The target is an RlpA-like protein from the fungus Diaporthe, containing a double-psi beta-barrel domain. Its site combines charged strand residues (Asp105, Lys106, Asp116) with surrounding loops carrying Tyr49, Ser55, Met108 and Ser109, and a helix bearing Gln71.Target sequence: MKSTTTILLTLLTALTTAAPLEPQADNNPPSPSAVLLERRSQTGKMTHYTPGQGSCGRTHTENDLVVAISQGMYGTHPNPNASPMCAKSASIKCGGKTINAAIVDKCMSCGNADIDVSPAVFKQCASLGAGFITVTWDVVQRK

The starting design was a 76-residue minibinder: QELLPAFFGGLLSPEQKRRLRELAREEPELTRKAFPNNPDLVEAVRQMDPSDFRRMMENPELRPLLERIGRIAAEQ

The predicted pose of the binder on its target:
Amino acid sequence: MKSTTTILLTLLTALTTAAPLEPQADNNPPSPSAVLLERRSQTGKMTHYTPGQGSCGRTHTENDLVVAISQGMYGTHPNPNASPMCAKSASIKCGGKTINAAIVDKCMSCGNADIDVSPAVFKQCASLGAGFITVTWDVVQRK
Amino acid sequence: QELLPAFFGGLLSPEQKRRLRELAREEPELTRKAFPNNPDLVEAVRQMDPSDFRRMMENPELRPLLERIGRIAAEQ
């Protein structure tokens, strides 16, 4: 009669490989032109959407302060998560308020300066039933 | 329930490209509305990710075009 052999499974591989996004491969500070572009105000339509998994690779809900920007401003990347815009925010001015929303998504149907925001952002500016409003906004660094 | 398309980047077959070009000729106004910065529907679809597809499907005006794109992308 053969004895049963116990196989010991070794679970030793702690390859922690949250492959970090390398947001800046370049150590140089932004050029003066890049700084001026980041300070340029945009004027466009603001609409609203129900967030989910976005082009930046993270998942959000309607209660998060998040925004999708045009493909022209998002850029084209083989891995969409790699857009430098995913590390930035929009500073949105409406109704005498300023609202900061994290850039998390791409909107291919948006005009270049148009944005699509979570209901949590939009409701601070207008009723959801308005459909859209015109806003000014800036790309800013996320703090 | 609608099919979620696979990621389209660079893997379109010649038949899929031909059907997308035909679709763009049939629906030039919708194509321009859906992709205002991408006059070439083949290129626009190559750049689309699942988030883009989901968001555009929520727009009733764009949905008929996106449903056809999704069927083309889902063919075996």

All structures and outcomes here were computed, and no affinity was measured.

## Candidate 1

In p.Pro36Leu + p.Asn38Met, both changes fell in a binder loop, where Pro36 had rested on target Ser109 and Asn38 had hydrogen-bonded to target Gln71. Predicted binding was judged far worse than for the running best, the starting design. No reliable placement emerged; the loop may have needed proline's rigidity.

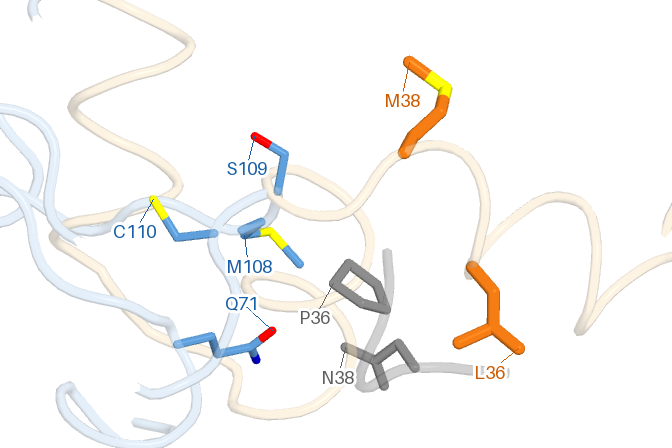
p.Pro36Leu + p.Asn38Met overlaid on the earlier pose near target Gln71 and Ser109, with old side chains gray, new ones orange and target residues blue. Here and below, any dashes link polar atoms that lie close in one sampled model; some don't hold up in repeat predictions, and the text doesn't count them.

## Candidate 2

Before p.Ala34Met + p.Pro36Asn + p.Asp52Pro, binder Ala34 and Pro36 lay by target Ser109, and binder Asp52 formed a salt bridge with target Lys106. Predicted affinity moved sharply downward. The binding geometry was unresolved, but proline removes the charge and could have distorted helix 5.

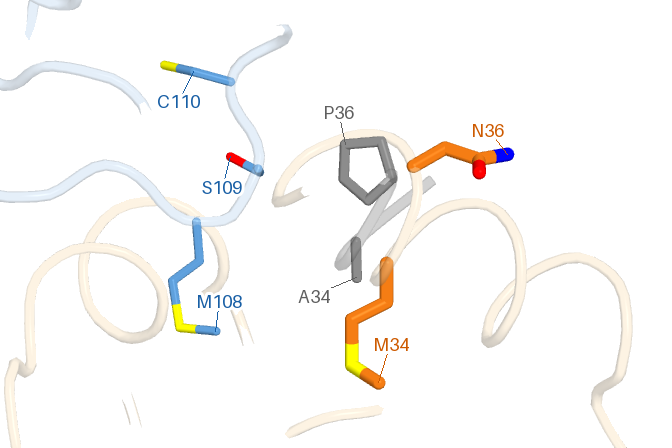
p.Ala34Met + p.Pro36Asn overlaid on the earlier pose near target Met108 and Ser109.

## Candidate 3

The changes p.Gln47Met + p.Asp52Ala + p.Arg55His + p.Leu62Ala replaced, respectively, a hydrogen-bond partner of target Gln71, salt-bridge partners of target Lys106 and Asp116, and a residue grazing target Ser109. Together they compromised predicted affinity.

Binder Met47 leaned on target Gln71 without a hydrogen bond, and binder Ala52 hardly reached the target. Binder His55 still lay against target Tyr49 and Cys107 and hydrogen-bonded to Asp116. Losing the salt bridges plausibly outweighed contacts gained elsewhere.

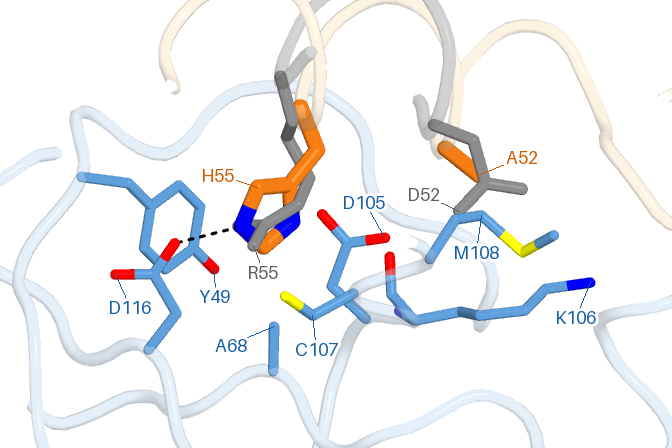
p.Asp52Ala + p.Arg55His with target Tyr49, Lys106 and Asp116.

## Candidate 4

The set p.Phe35Ala + p.Gln47Val + p.Arg55Ile altered the binder's partners for target Met108, Gln71 and Asp116, respectively. It was predicted to bind far less tightly than the running best. No dependable complex resulted, perhaps because aromatic packing and polar pairing were removed together.

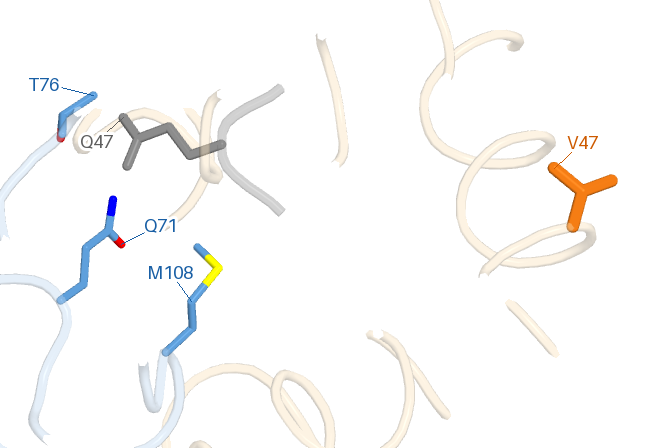
p.Gln47Val overlaid on the earlier pose near target Gln71 and Thr76.

## Candidate 5

Next came p.Phe35His + p.Ser51Thr + p.Arg55Lys + p.Met56Leu. Binder Phe35 and, faintly, Met56 had touched target Met108, while binder Ser51 and Arg55 had engaged target Asp105 and Asp116. Modelled binding was much weaker, with no clear placement. Lysine keeps the charge but lacks arginine's flat, hydrogen-bond-rich tip, which may have contributed.

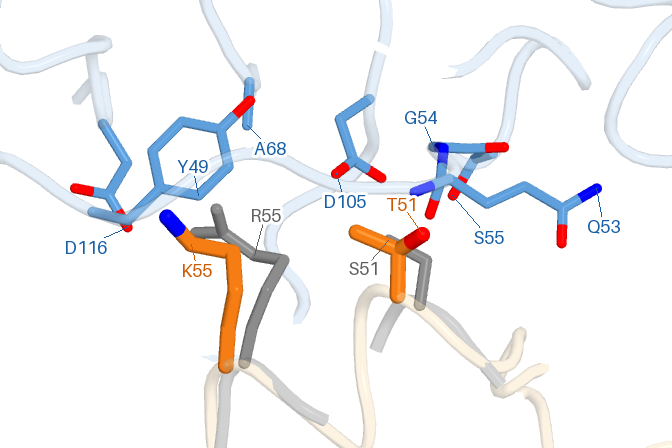
p.Ser51Thr + p.Arg55Lys overlaid on the earlier pose near target Asp105 and Asp116.

## Candidate 6

In helix 5, p.Ser51Asp + p.Arg54Glu + p.Arg55Lys + p.Glu58Leu replaced residues contacting target Asp105, the Gln53 backbone, Asp116 and, marginally, Thr50. The combination was predicted to be highly detrimental. Its position was uncertain, but added negative charge near the target's aspartates could have caused repulsion.

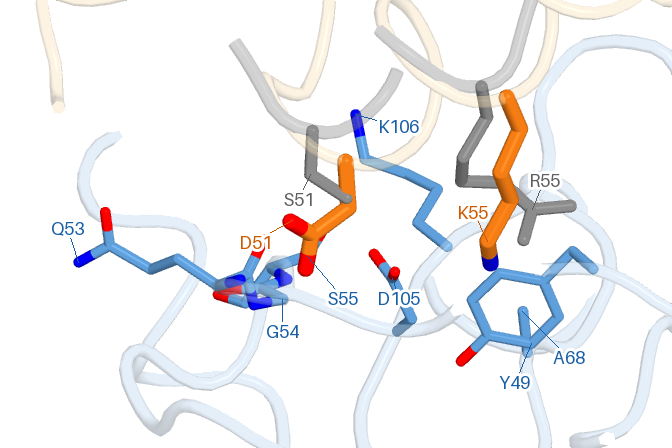
p.Ser51Asp + p.Arg55Lys overlaid on the earlier pose near target Tyr49 and Asp105.

## Candidate 7

Before p.Phe35Trp + p.Ala44Leu + p.Ser51Ala, binder Phe35 pressed against target Met108, which binder Ala44 only skimmed, and binder Ser51 hydrogen-bonded to target Asp105. Computed binding was judged far worse, without a trustworthy arrangement. Crowding around the methionine and loss of the serine hydroxyl were both possible causes.

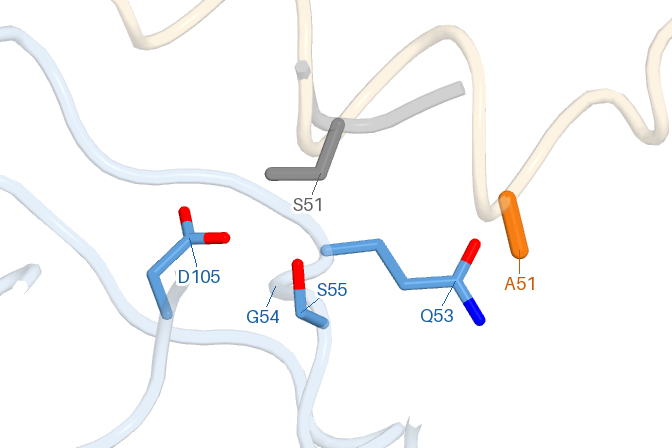
p.Ser51Ala overlaid on the earlier pose near target Gly54 and Asp105.

## Candidate 8

In p.Pro39Asp + p.Val45Ala + p.Gln47Glu + p.Asp49Ser, the first two positions lacked steady target contacts. Binder Gln47 had touched target Gln71, Thr76 and the Lys106 backbone, and binder Asp49 had paired with target Ser55 and Lys106. Predicted affinity hardly moved, and the changes were not kept.

Binder Glu47 now formed a salt bridge with target Lys106, while binder positions 49 and 52 lost theirs. Binder Ser49 hydrogen-bonded to target Asp105. Gains and losses apparently balanced.

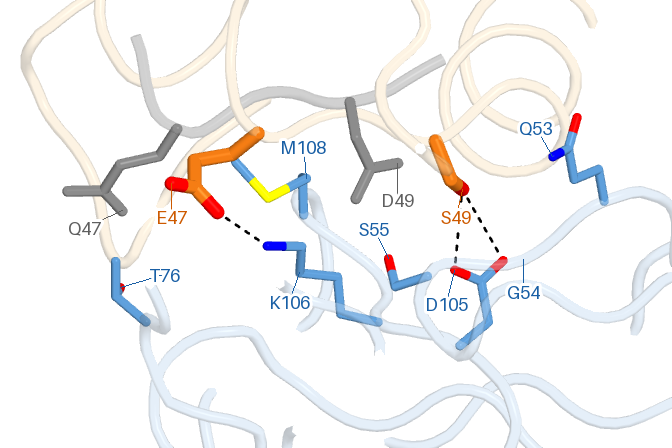
p.Gln47Glu + p.Asp49Ser with target Asp105 and Lys106.

## Candidate 9

The changes p.Lys33His + p.Phe35Trp + p.Arg55Phe affected a glancing contact with target Ser109, packing against target Met108 and the salt bridge to target Asp116. They severely compromised predicted affinity, leaving no credible docking geometry. Phenylalanine cannot pair with aspartate, though the bulkier tryptophan may also have mattered.

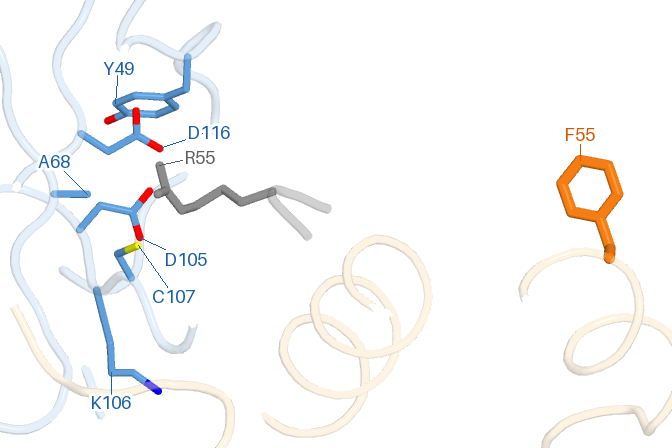
p.Arg55Phe overlaid on the earlier pose near target Tyr49 and Asp116.

## Candidate 10

Both residues replaced in p.Ala34Arg + p.Leu62Val had merely brushed the target loop around Ser109. The variant was expected to bind much less tightly and could not be placed reliably. Such faint contacts explained little, although position 34 may have lacked room for a long side chain.

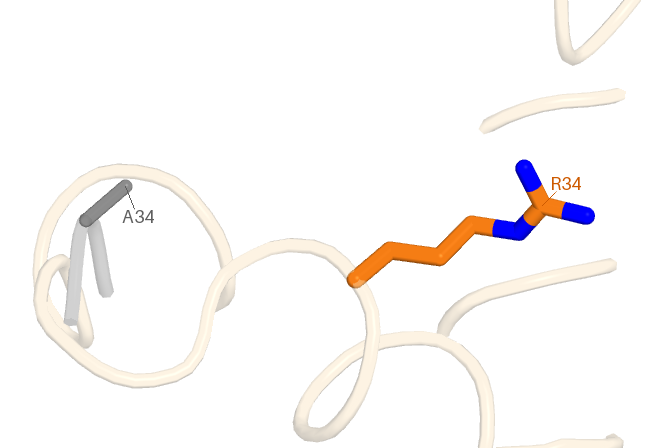
p.Ala34Arg overlaid on the earlier pose, with no target residue close enough to draw.

## Candidate 11

Before p.Phe7Gln + p.Ala34Gln + p.Gln47Lys, binder Phe7 had no steady target partner, binder Ala34 skimmed target Met108, and binder Gln47 bonded to target Gln71. Predicted binding was far weaker, with the complex unresolved. Positive charge near target Lys106, bulk at binder position 34 or disturbed folding could each have contributed.

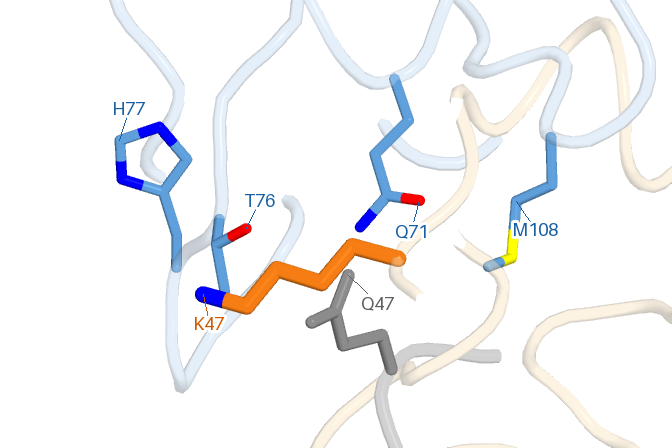
p.Gln47Lys overlaid on the earlier pose near target Gln71 and Thr76.

## Candidate 12

The pair p.Gln1Tyr + p.Leu3Pro altered the binder's amino terminus, where neither residue had steadily touched the target. It was predicted to benefit binding and became the running best. The new residues also stayed off the interface, while binder Met56 settled against target Ser109. Any effect was presumably indirect.

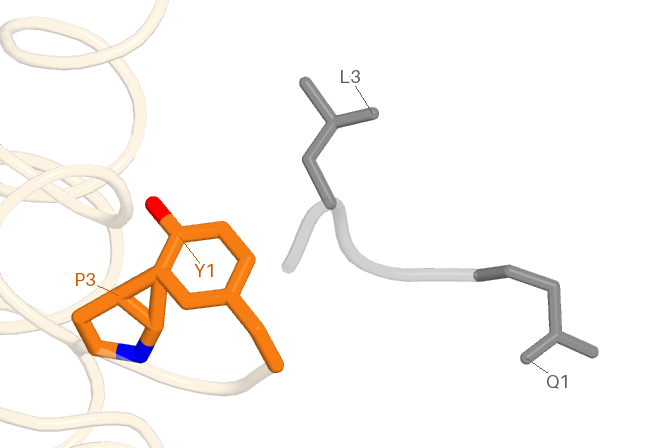
p.Gln1Tyr + p.Leu3Pro with the old binder overlaid on the new pose and no target residue close enough to draw.

## Candidate 13

Before p.Asn37Gln + p.Arg68Glu, binder loop residue Asn37 hydrogen-bonded to the backbone of target Cys110, while Arg68 in binder helix 6 had no lasting target contact. Predicted binding was judged far worse than for the running best. Without a dependable structure, the contacts offered no explanation, and neither change could be blamed alone.

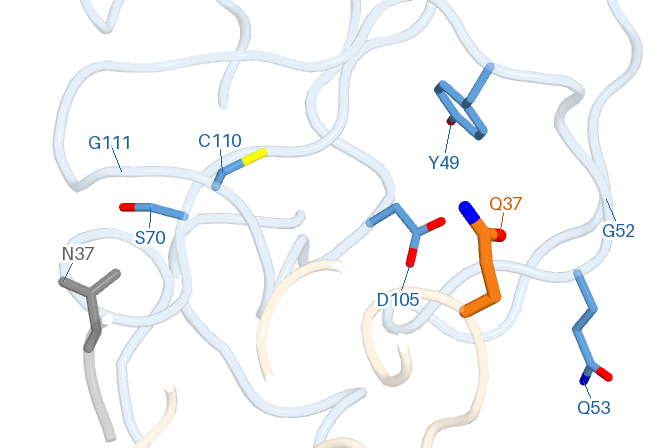
p.Asn37Gln overlaid on the earlier pose near target Ser70 and Cys110.

## Candidate 14

The set p.Glu2Pro + p.Pro5Leu + p.Leu11Glu + p.Asn37Gln again replaced the partner of target Cys110. Of the other binder residues, only Glu2 had grazed the target, at Gln53. Predicted affinity moved upward, and all four changes were carried forward.

The binder shifted, and its Gln37 hydrogen-bonded to target Ser70, Asn112 and the backbones of Gln71 and Gly72. Glutamine's extra reach may have helped, but candidate 13 contained the same change, so its companions evidently mattered.

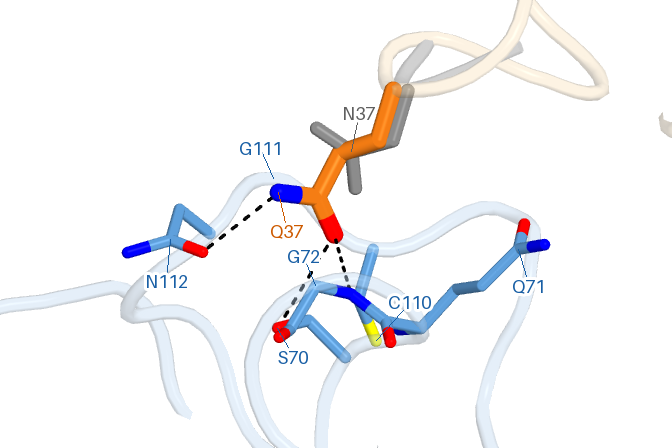
p.Asn37Gln with target Ser70, Gln71, Gly72 and Asn112.

## Candidate 15

Before p.Ser51Leu + p.Arg54Thr, binder Ser51 sat against target Gly54 and bonded to Asp105, and binder Arg54 bonded to the target Gln53 backbone. The pair greatly compromised predicted affinity. Binder Leu51 lay against target Gln53 instead, and binder Thr54 made no steady contact. The lost hydrogen bonds had probably helped anchor helix 5.

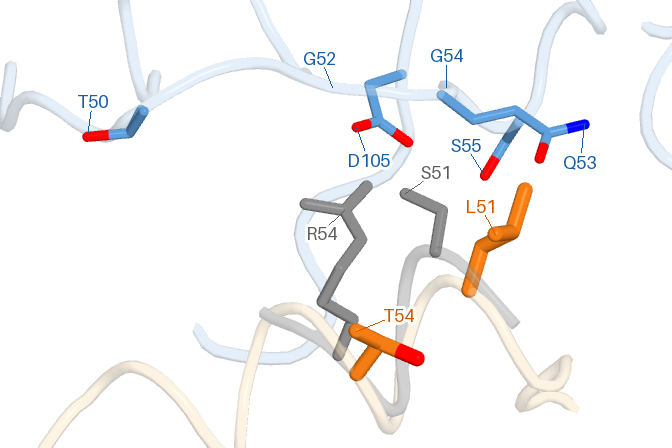
p.Ser51Leu + p.Arg54Thr with target Gln53, Gly54 and Asp105.

## Candidate 16

The pair p.Gln47Gly + p.Asp49Ser removed side chains bonded to target Gln71 and Thr76, and to target Ser55 and Lys106, respectively. The variant was predicted to bind far less tightly.

The binder shifted, its Ser49 bonded to target Asp105, and its Asp52 lost the salt bridge to target Lys106. Candidate 8 had tolerated similar losses with glutamate at position 47. Glycine offered no replacement charge and may also have loosened helix 4.

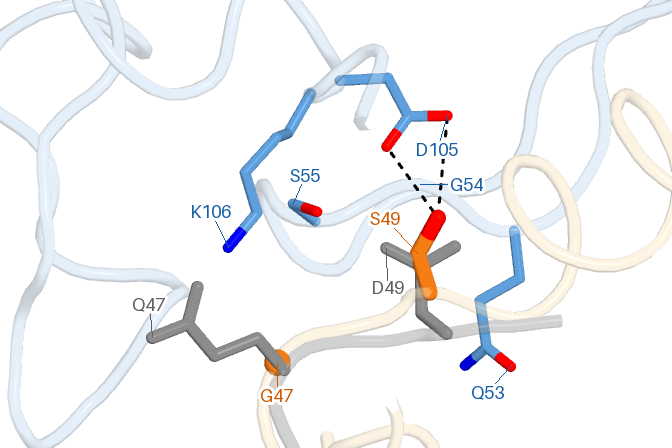
p.Gln47Gly + p.Asp49Ser near target Asp105 and Lys106, with the old binder overlaid on the new pose.

## Candidate 17

Of the residues replaced in p.Arg32Lys + p.Asn38Gly + p.Glu58His, only Asn38 had even lightly touched the target, at Gln71. Modelled binding was stronger, making this the running best. No new residue made steady target contact, leaving the gain unexplained, though glycine might have relaxed the loop beside binder Gln37.

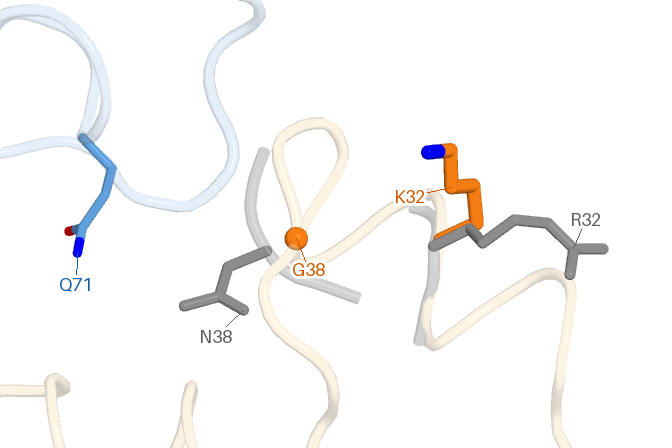
p.Arg32Lys + p.Asn38Gly with target Gln71.

## Candidate 18

Before p.Phe35Val + p.Asp49Glu, binder Phe35 rested on target Met108, and binder Asp49 paired with target Ser55 and Lys106. The combination was predicted to be detrimental and was dropped.

Both replacements kept those partners, and binder Glu49 also reached target Pro80. However, binder Gln47, Ser51 and Asp52 lost packing against target Thr76, Gly54 and Lys106, suggesting a poorer overall fit.

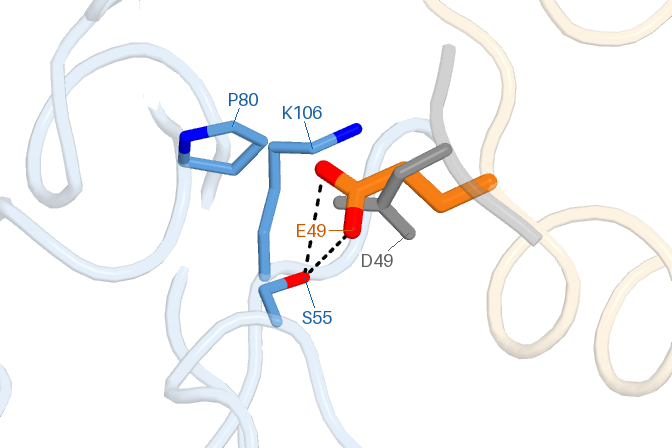
p.Asp49Glu with target Ser55, Pro80 and Lys106.

## What the predictions favored

The overall best was candidate 17, which included the changes from candidates 12 and 14 and was predicted to bind far better than the start.

Final sequence: YPPLLAFFGGELSPEQKRRLRELAREEPELTKKAFPQGPDLVEAVRQMDPSDFRRMMHNPELRPLLERIGRIAAEQ

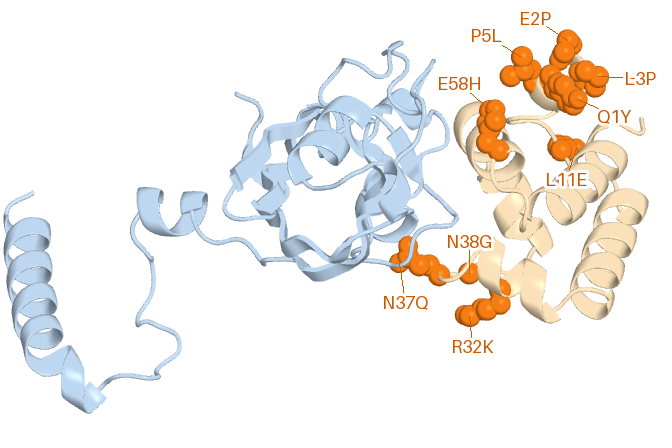
The final complex, with the target pale blue, the binder pale orange and side chains differing from the start as orange spheres.

The predictions favored a polar core matched to the target's charges. Binder Arg55 paired with target Asp105 and Asp116 while lying against Tyr49 and Cys107. Acidic binder residues 49 and 52 engaged target Lys106, the small hydroxyl side chain of binder Ser51 met target Asp105, and binder Arg54 held the target Gln53 backbone.

Around that core, they favored nonpolar binder residues: Phe35 and Met48 against target Met108, and Pro36 and Met56 against target Ser109. Glutamines at binder positions 47 and, in a suitable background, 37 supplied hydrogen bonds around target Gln71.

The predictions disfavored combinations that enlarged binder Ala34, replaced binder Phe35, Pro36, Ser51 or Arg55, or left target Lys106 without an acidic partner. Because every candidate carried several changes, these preferences remain inferences about individual positions.